Student: The target is the transposase IS701-like DDE domain-containing protein from Gammaproteobacteria.

Target sequence: MRRKSSRTKNQLFQNLIAQAITNKVMFDYVLADNWFGSKANMVHIHKDLQKSFIIGIKSNRTLALSENDAKNGRYQQVRALELEEDVAHTVWLRGLDFPVRLLKKVQKRKRFNRNSLSCF

Starting binder: VSPSLLLRRAPAAVPNPEPEDDLSPEEKVRLYRGALRELRRQAGDERRPAPRLVIPRDRGRPVARYARLPR

Co-folded model of the target and the binder:
């Protein structure tokens, strides 16, 4: 069921974007949470639609910090990185053949801070 | 600041393994708008419009609507 649900949610995501295009909605960026942060959706937005995205990613997502590391299969998890808030890094997510910008945001709550990670 | 800090307060039905997963859809949209604004600021690109399509999550699926945000 999980695999079928993932394919279904990706197709629903892509269909909604296609509906916006059919309705002549103009946009440069697609913003979505990490639930939609699949490789298939990122590739679709970047390669098929030639649009940009800002999509959340989970901290266990793997990436390379340089093109050479990506070419040699040297990946690490995002949570292993020492990231400063609002400092963007060019990274290579595992499974993508194009780089993305990784940005850490700290969401302030009344009692404690929360982190969020976004790619574009 | 620690990248994730979650505290369980009661017998849990479901633990919250990632801080972003605790956020409401509205909170996530605000977070992503802030991230886009900051990235455009760093790139020197804030002066022109950057129309956005927001795909909200409703229980793990997109709803039948999208939002276009100026700038």
């Amino acid at each position: 069921m999980r695999r079928k649900s993932s394919r279904t949610k990706n197709q629903l995501f892509q269909n909604l974007i296609a509906q916006a295009i059919t309705n002549k909605v103009m946009f440069d960026y697609v913003l979505a949470d990490n639930w939609f942060g699949s490789k298939a959706n990122m590739v679709h937005i970047h390669k098929d639609l030639q649009k940009s995205f800002i999509i959340g990613i989970k901290s266990n997502r793997t990436l390379a910090l340089s093109e050479n590391d990506a070419k040699n299969g040297r990946y690490q998890q995002v949570r292993a990185l020492e990231l400063e808030e609002d400092v963007a890094h060019t990274v290579w997510l595992r499974g993508l053949d194009f780089p993305v910008r990784l940005l850490k945001k700290v969401q302030k709550r009344k009692r404690f801070n929360r982190n969020s990670l976004s790619c574009f | 600041v620690s990248p994730s800090l979650l505290l369980r307060r009661a017998p849990a039905a479901v633990p919250n393994p990632e801080p972003e997963d605790d956020l409401s859809p509205e909170e996530k949209v605000r977070l992503y708008r802030g991230a886009l604004r900051e990235l455009r600021r760093q790139a020197g690109d804030e002066r022109r419009p950057a129309p956005r399509l927001v795909i909200p999550r409703d229980r793990g699926r997109p709803v039948a609507r999208y939002a276009r945000l100026p700038r």

All structures and binding effects here are computed, not observed.

The first design is V1T, at a binder tip with no steady target contact. Is it predicted to hold on as well as before?

Tutor: Yes, and even better, so it becomes the incumbent. T1 makes no steady contact either, leaving the gain unexplained. The pose shifts, bringing binder P15 against target V78 and taking binder Y66 off target A20.

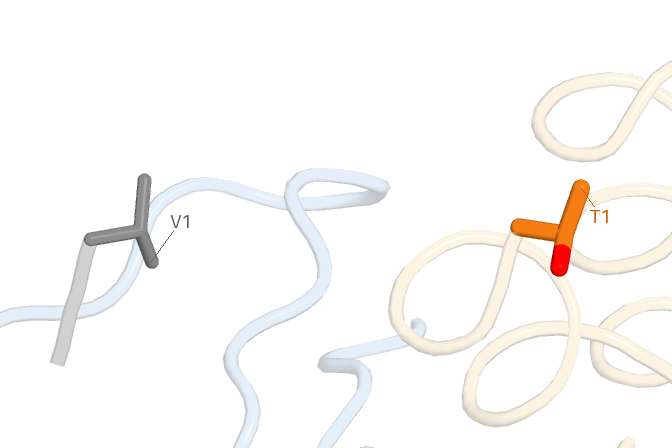
V1T, with no target residue near enough to draw; close-ups show old side chains in gray, new ones in orange and target residues in blue. The close-ups each come from a single predicted structure, whose polar contacts are dashed; a bond that most other predictions lack is treated as absent in the text.

Student: Binder E18, in a loop, grazes target K58 and S59. True or false: E18R weakens predicted binding.

Tutor: True. The binder sits differently, with R18 only brushing target F112. Another positive charge may be unwelcome near this lysine- and arginine-rich region.

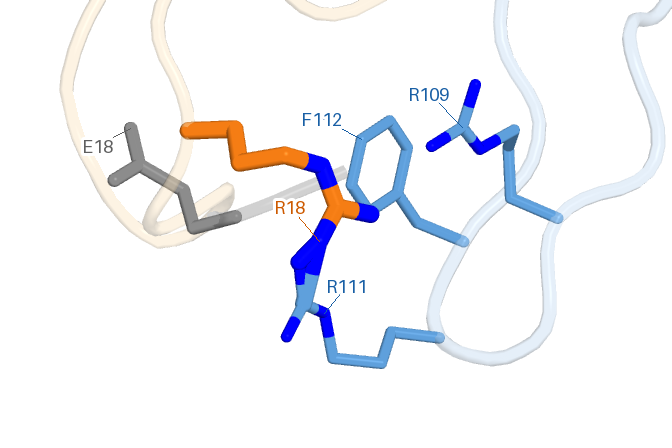
E18R with target R109, R111 and F112.

Student: Binder P51, in a loop, rests on target F27 and D28 and makes backbone hydrogen bonds with D28 and Y29. Would P51F outcompete the incumbent?

Tutor: No, it is predicted to lose badly. No reliable pose emerges. Phenylalanine may be too bulky where the two backbones come so close.

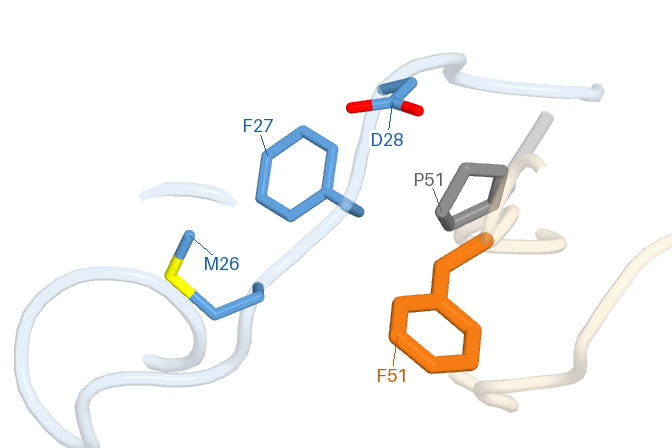
P51F with target M26, F27 and D28.

Student: Binder loop residue P11 touches target H46, F53 and F98 and bonds to R101's backbone, while strand residue V54 lies against target L31. Rate P11I plus V54Y for predicted affinity.

Tutor: Negative, most likely. In a different pose, I11 merely grazes target L12 and L16. Y54 touches target Y29 and L31 and takes up the backbone bonds to D28 and Y29 that binder P51 made. That suggests the strand slips out of register, though either substitution could be responsible.

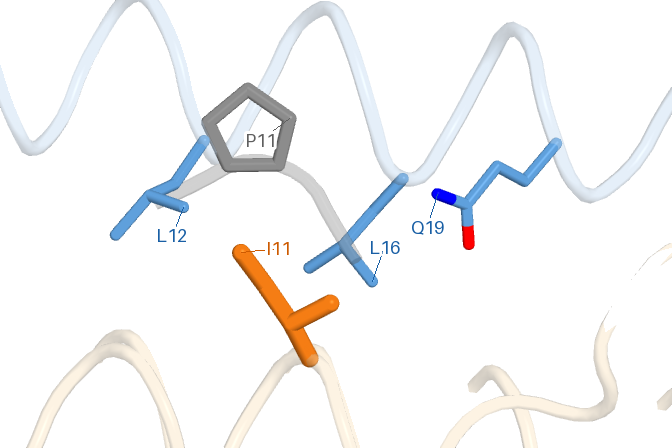
P11I with target L12, L16 and Q19.

Student: Binder P17, in a loop, brushes target R114, and helix residue E27 forms a salt bridge with target R109. With P17N and E27D, is the modelled grip as good?

Tutor: No, it is far weaker, with no dependable pose. The shorter aspartate may fall short of the arginine, or losing proline may loosen the loop; the pair cannot tell us which.

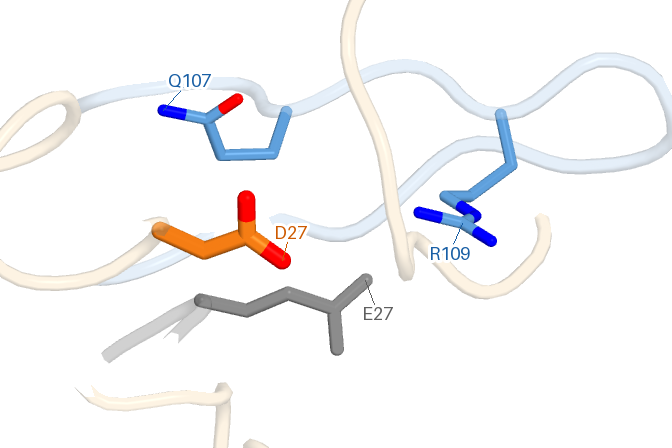
E27D with target Q107 and R109.

Student: Binder loop residue N16 shares a backbone hydrogen bond with target I57. True or false: N16D is expected to bind more weakly.

Tutor: True. The pose shifts, D16 only skims target F112, and binder P15 leaves target V78. Aspartate could make the same backbone bond, so perhaps its charge changes how the loop settles.

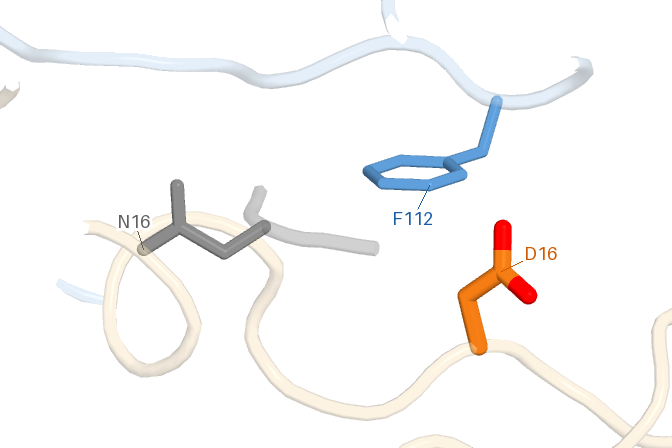
N16D with target F112.

Student: On a binder strand, I55 nestles against target F13, L16, I17 and F36 and bonds to L31's backbone. Binder R57 touches target W35 and salt-bridges D33. Would I55S with R57D beat the incumbent?

Tutor: No, the prediction is a heavy loss, without a credible pose. Serine would leave a hydrophobic patch poorly covered, and aspartate would turn attraction into repulsion. Either might be enough.

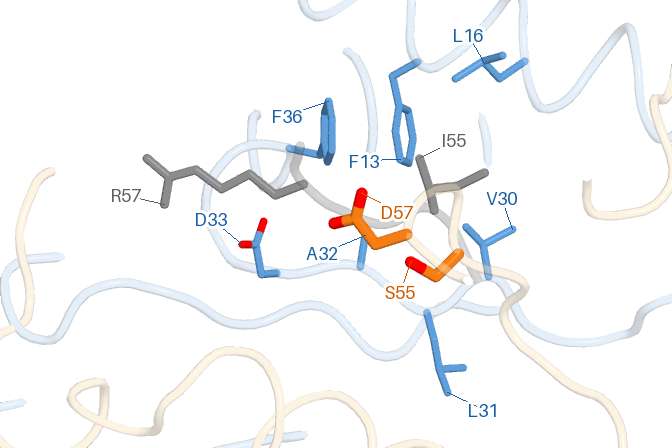
I55S and R57D with target F13, L16, L31, D33 and F36.

Student: Binder Y32, on the second helix, lies against target L31, A32, D33 and I54. How does Y32F rate for predicted affinity?

Tutor: Strongly negative, most likely, and no trustworthy pose is found. Only the hydroxyl is removed, so it may supply a polar interaction, although the contacts show no hydrogen bond to explain this.

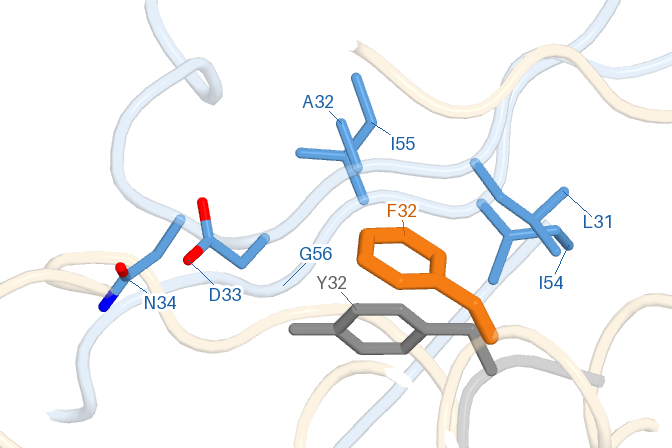
Y32F with target L31, A32, D33 and I54.

Student: Binder loop residue E20 just reaches target N34. Should E20L hold on as well?

Tutor: Yes, about as well in the prediction, and the incumbent stays. L20 meets target N23 in a different pose, so the tie need not mean the two side chains are interchangeable.

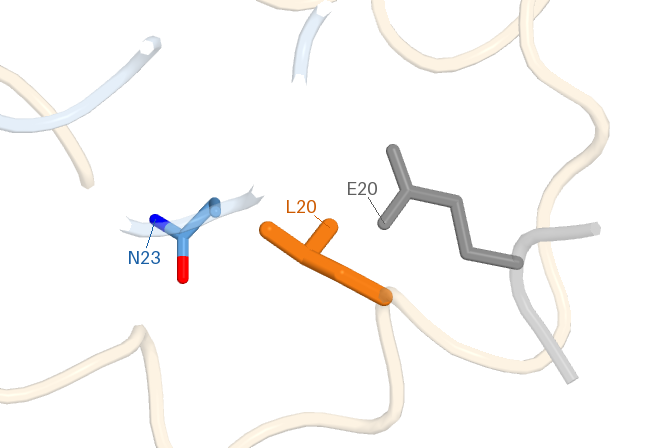
E20L with target N23.

Student: Binder P56, in the strand between I55 and R57, grazes target F36. True or false: P56D lowers computed affinity.

Tutor: False, it rises, and P56D joins V1T in the incumbent. D56 sits near target D33, a like charge that hardly explains the gain. But the pose shifts: binder E20 hydrogen-bonds to target S59 and binder D21 salt-bridges target R109, while binder P15 leaves target V78. Removing proline may let the strand settle more comfortably.

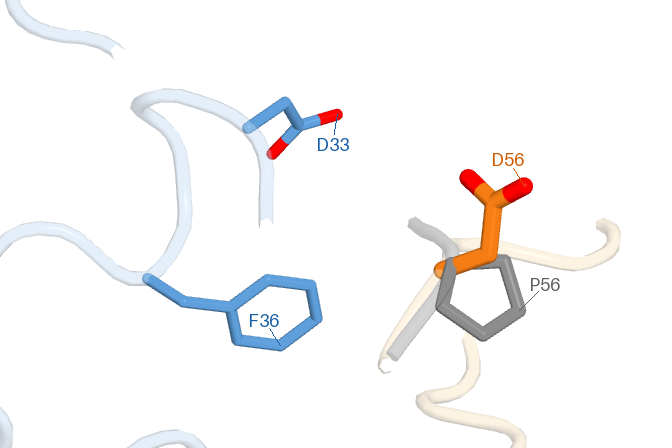
P56D with target D33 and F36.

Student: In that strand, binder R52 lies across target Y29 and L31. Would R52F outcompete the incumbent?

Tutor: No, plausibly it would lose. F52 touches the same residues, but the salt bridge from binder D21 to target R109 disappears. Arginine's flexible stem may already give these residues all the nonpolar contact they need.

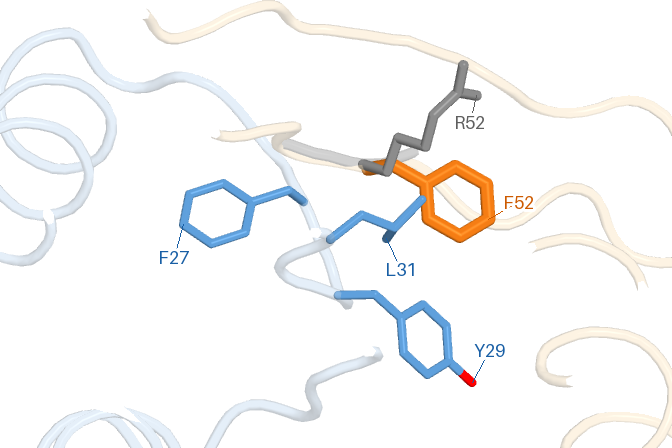
R52F with target F27, Y29 and L31.

Student: In the binder's loops, P11 now has no steady contact and D22 has a backbone hydrogen bond with target R109. Rate P11K plus D22S for predicted affinity.

Tutor: Very negative, most likely, with no convincing pose. Both make the binder more positive, which may suit this basic target poorly, but their effects cannot be separated.

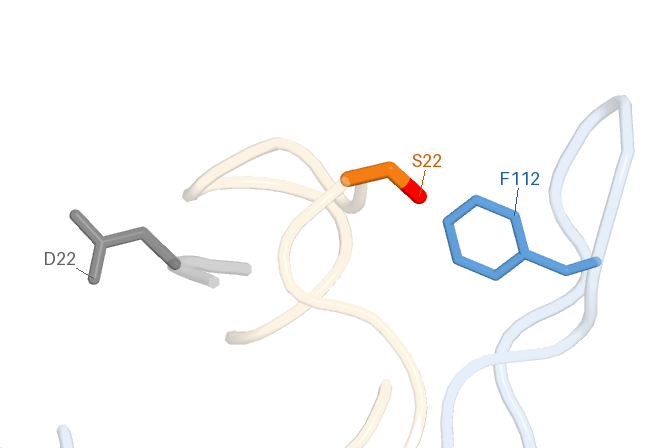
D22S with target F112.

Student: Binder helix residue A35 touches target I54 and F120. Is A35G expected to hold on as firmly?

Tutor: No, less firmly. G35 scarcely reaches target I54, L103 and F120, and binder R57 comes off target F36. The lost methyl probably both filled space and steadied the helix.

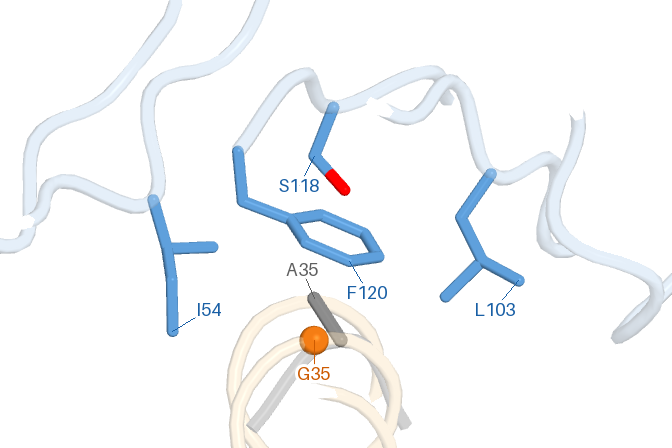
A35G with target I54, L103 and F120.

Student: Binder loop residue R8 has no steady contact, and D56 sits near target D33. True or false: R8V with D56E weakens modelled binding.

Tutor: True, greatly. E56 has no steady partner, and the pose shifts, losing the bonds from binder E20 to target S59 and binder D21 to target R109. V8 touches target L31 and bonds to the backbone of D28 and Y29, so it may compete for the edge used by binder P51. Neither substitution is tested alone.

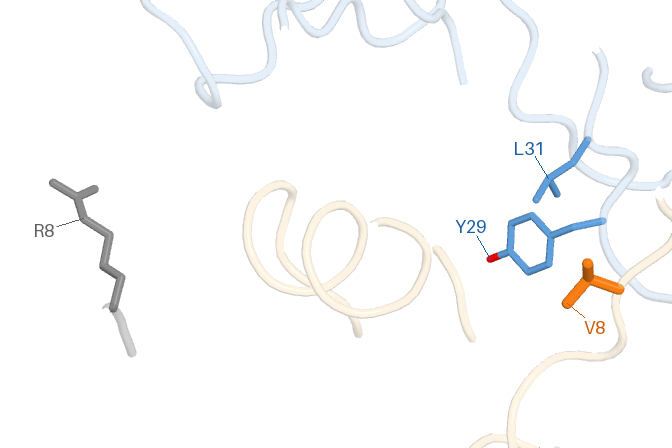
R8V with target Y29 and L31.

Student: Binder P15, in the first strand, has no steady contact, and A64, in the third, touches target L16. Would P15Y with A64I outcompete the incumbent?

Tutor: Yes, by a wide predicted margin, and both are carried forward. Y15 rests on target S59, V78 and R79 and makes backbone hydrogen bonds with L103 and K105, while I64 stays on L16. As the pose shifts, binder R9 gains a salt bridge to target D28 and binder E20 leaves target S59. Tyrosine supplies the backbone NH that proline lacks, which may aid strand pairing, but isoleucine's larger surface could contribute too.

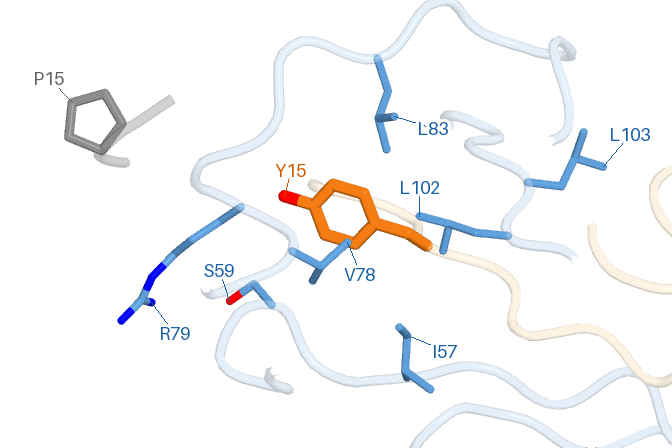
P15Y with target S59, V78, R79 and L103.

Student: Binder E20 now lies against target N34, near the like charge of D33. Rate E20L in this setting.

Tutor: Strongly negative for predicted affinity. L20 hardly touches either residue, and binder R9 loses target D28 and Y29. The same substitution was neutral earlier, so its effect seems to depend on the surrounding pose. The local contacts do not explain so large a loss.

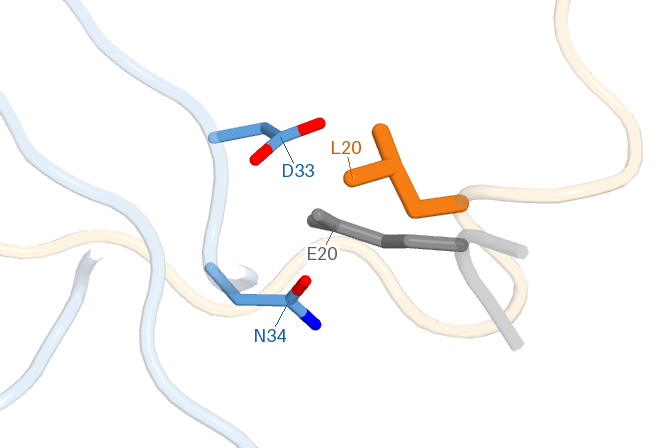
E20L with target D33 and N34.

Student: Binder helix residue E38 touches target D86 and L103, and P51 lies on target M26, F27 and D28. Does E38Y with P51A keep the predicted hold?

Tutor: Yes, about equally, so the incumbent stays. Y38 keeps both neighbors and hydrogen-bonds to target D86's backbone, while binder Q42 loses its bond there. A51 preserves the backbone bonds to target D28 and Y29. Unlike phenylalanine, a small residue seems to fit here, though the two substitutions could offset each other.

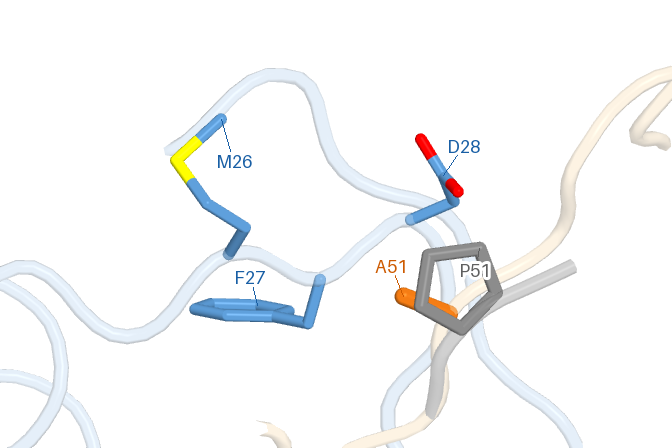
P51A with target M26, F27 and D28.

Student: Which design is best overall?

Tutor: The one carrying V1T, P15Y, P56D and A64I. It is predicted to bind far better than the start, with a confidently modelled interface.

Final binder: TSPSLLLRRAPAAVYNPEPEDDLSPEEKVRLYRGALRELRRQAGDERRPAPRLVIDRDRGRPVIRYARLPR

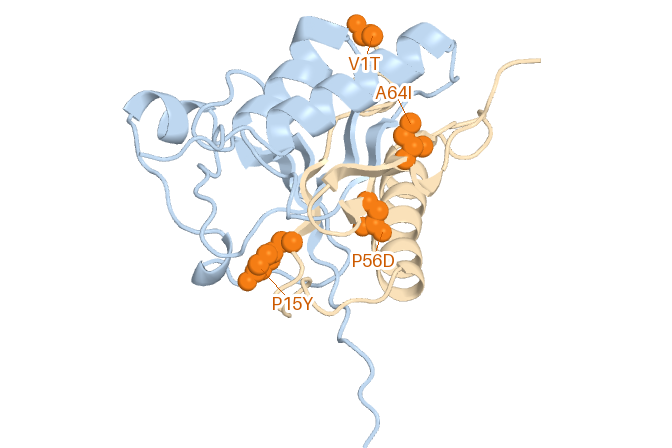
The final complex, with the target pale blue, the binder pale orange and side chains that differ from the start as orange spheres.

Student: What does this target want from a binder?

Tutor: The predictions favor backbone pairing in two places. Binder residues 11 to 15 run between target F53 to I57 and R101 to K105, with tyrosine at 15, a gain seen only alongside isoleucine at 64. Binder residues 51 to 55 follow target D28 to L31, with a small side chain at 51 and aspartate preferred to proline just beyond, at 56.

Hydrophobic binder L53, I55 and I64 cover the target helix around F13, L16 and I17. Binder K28 and R57 offer positive charges to target D33, and binder R9 to target D28. The binder's second helix favors tyrosine at 32 and alanine over glycine at 35.

The predictions argue against aromatic rings at binder positions 51 and 52, arginine at 18, aspartate at 16 and, in the final pose, leucine at 20. Even substitutions with little direct contact can move the whole modelled pose, so each needs judging in its current setting.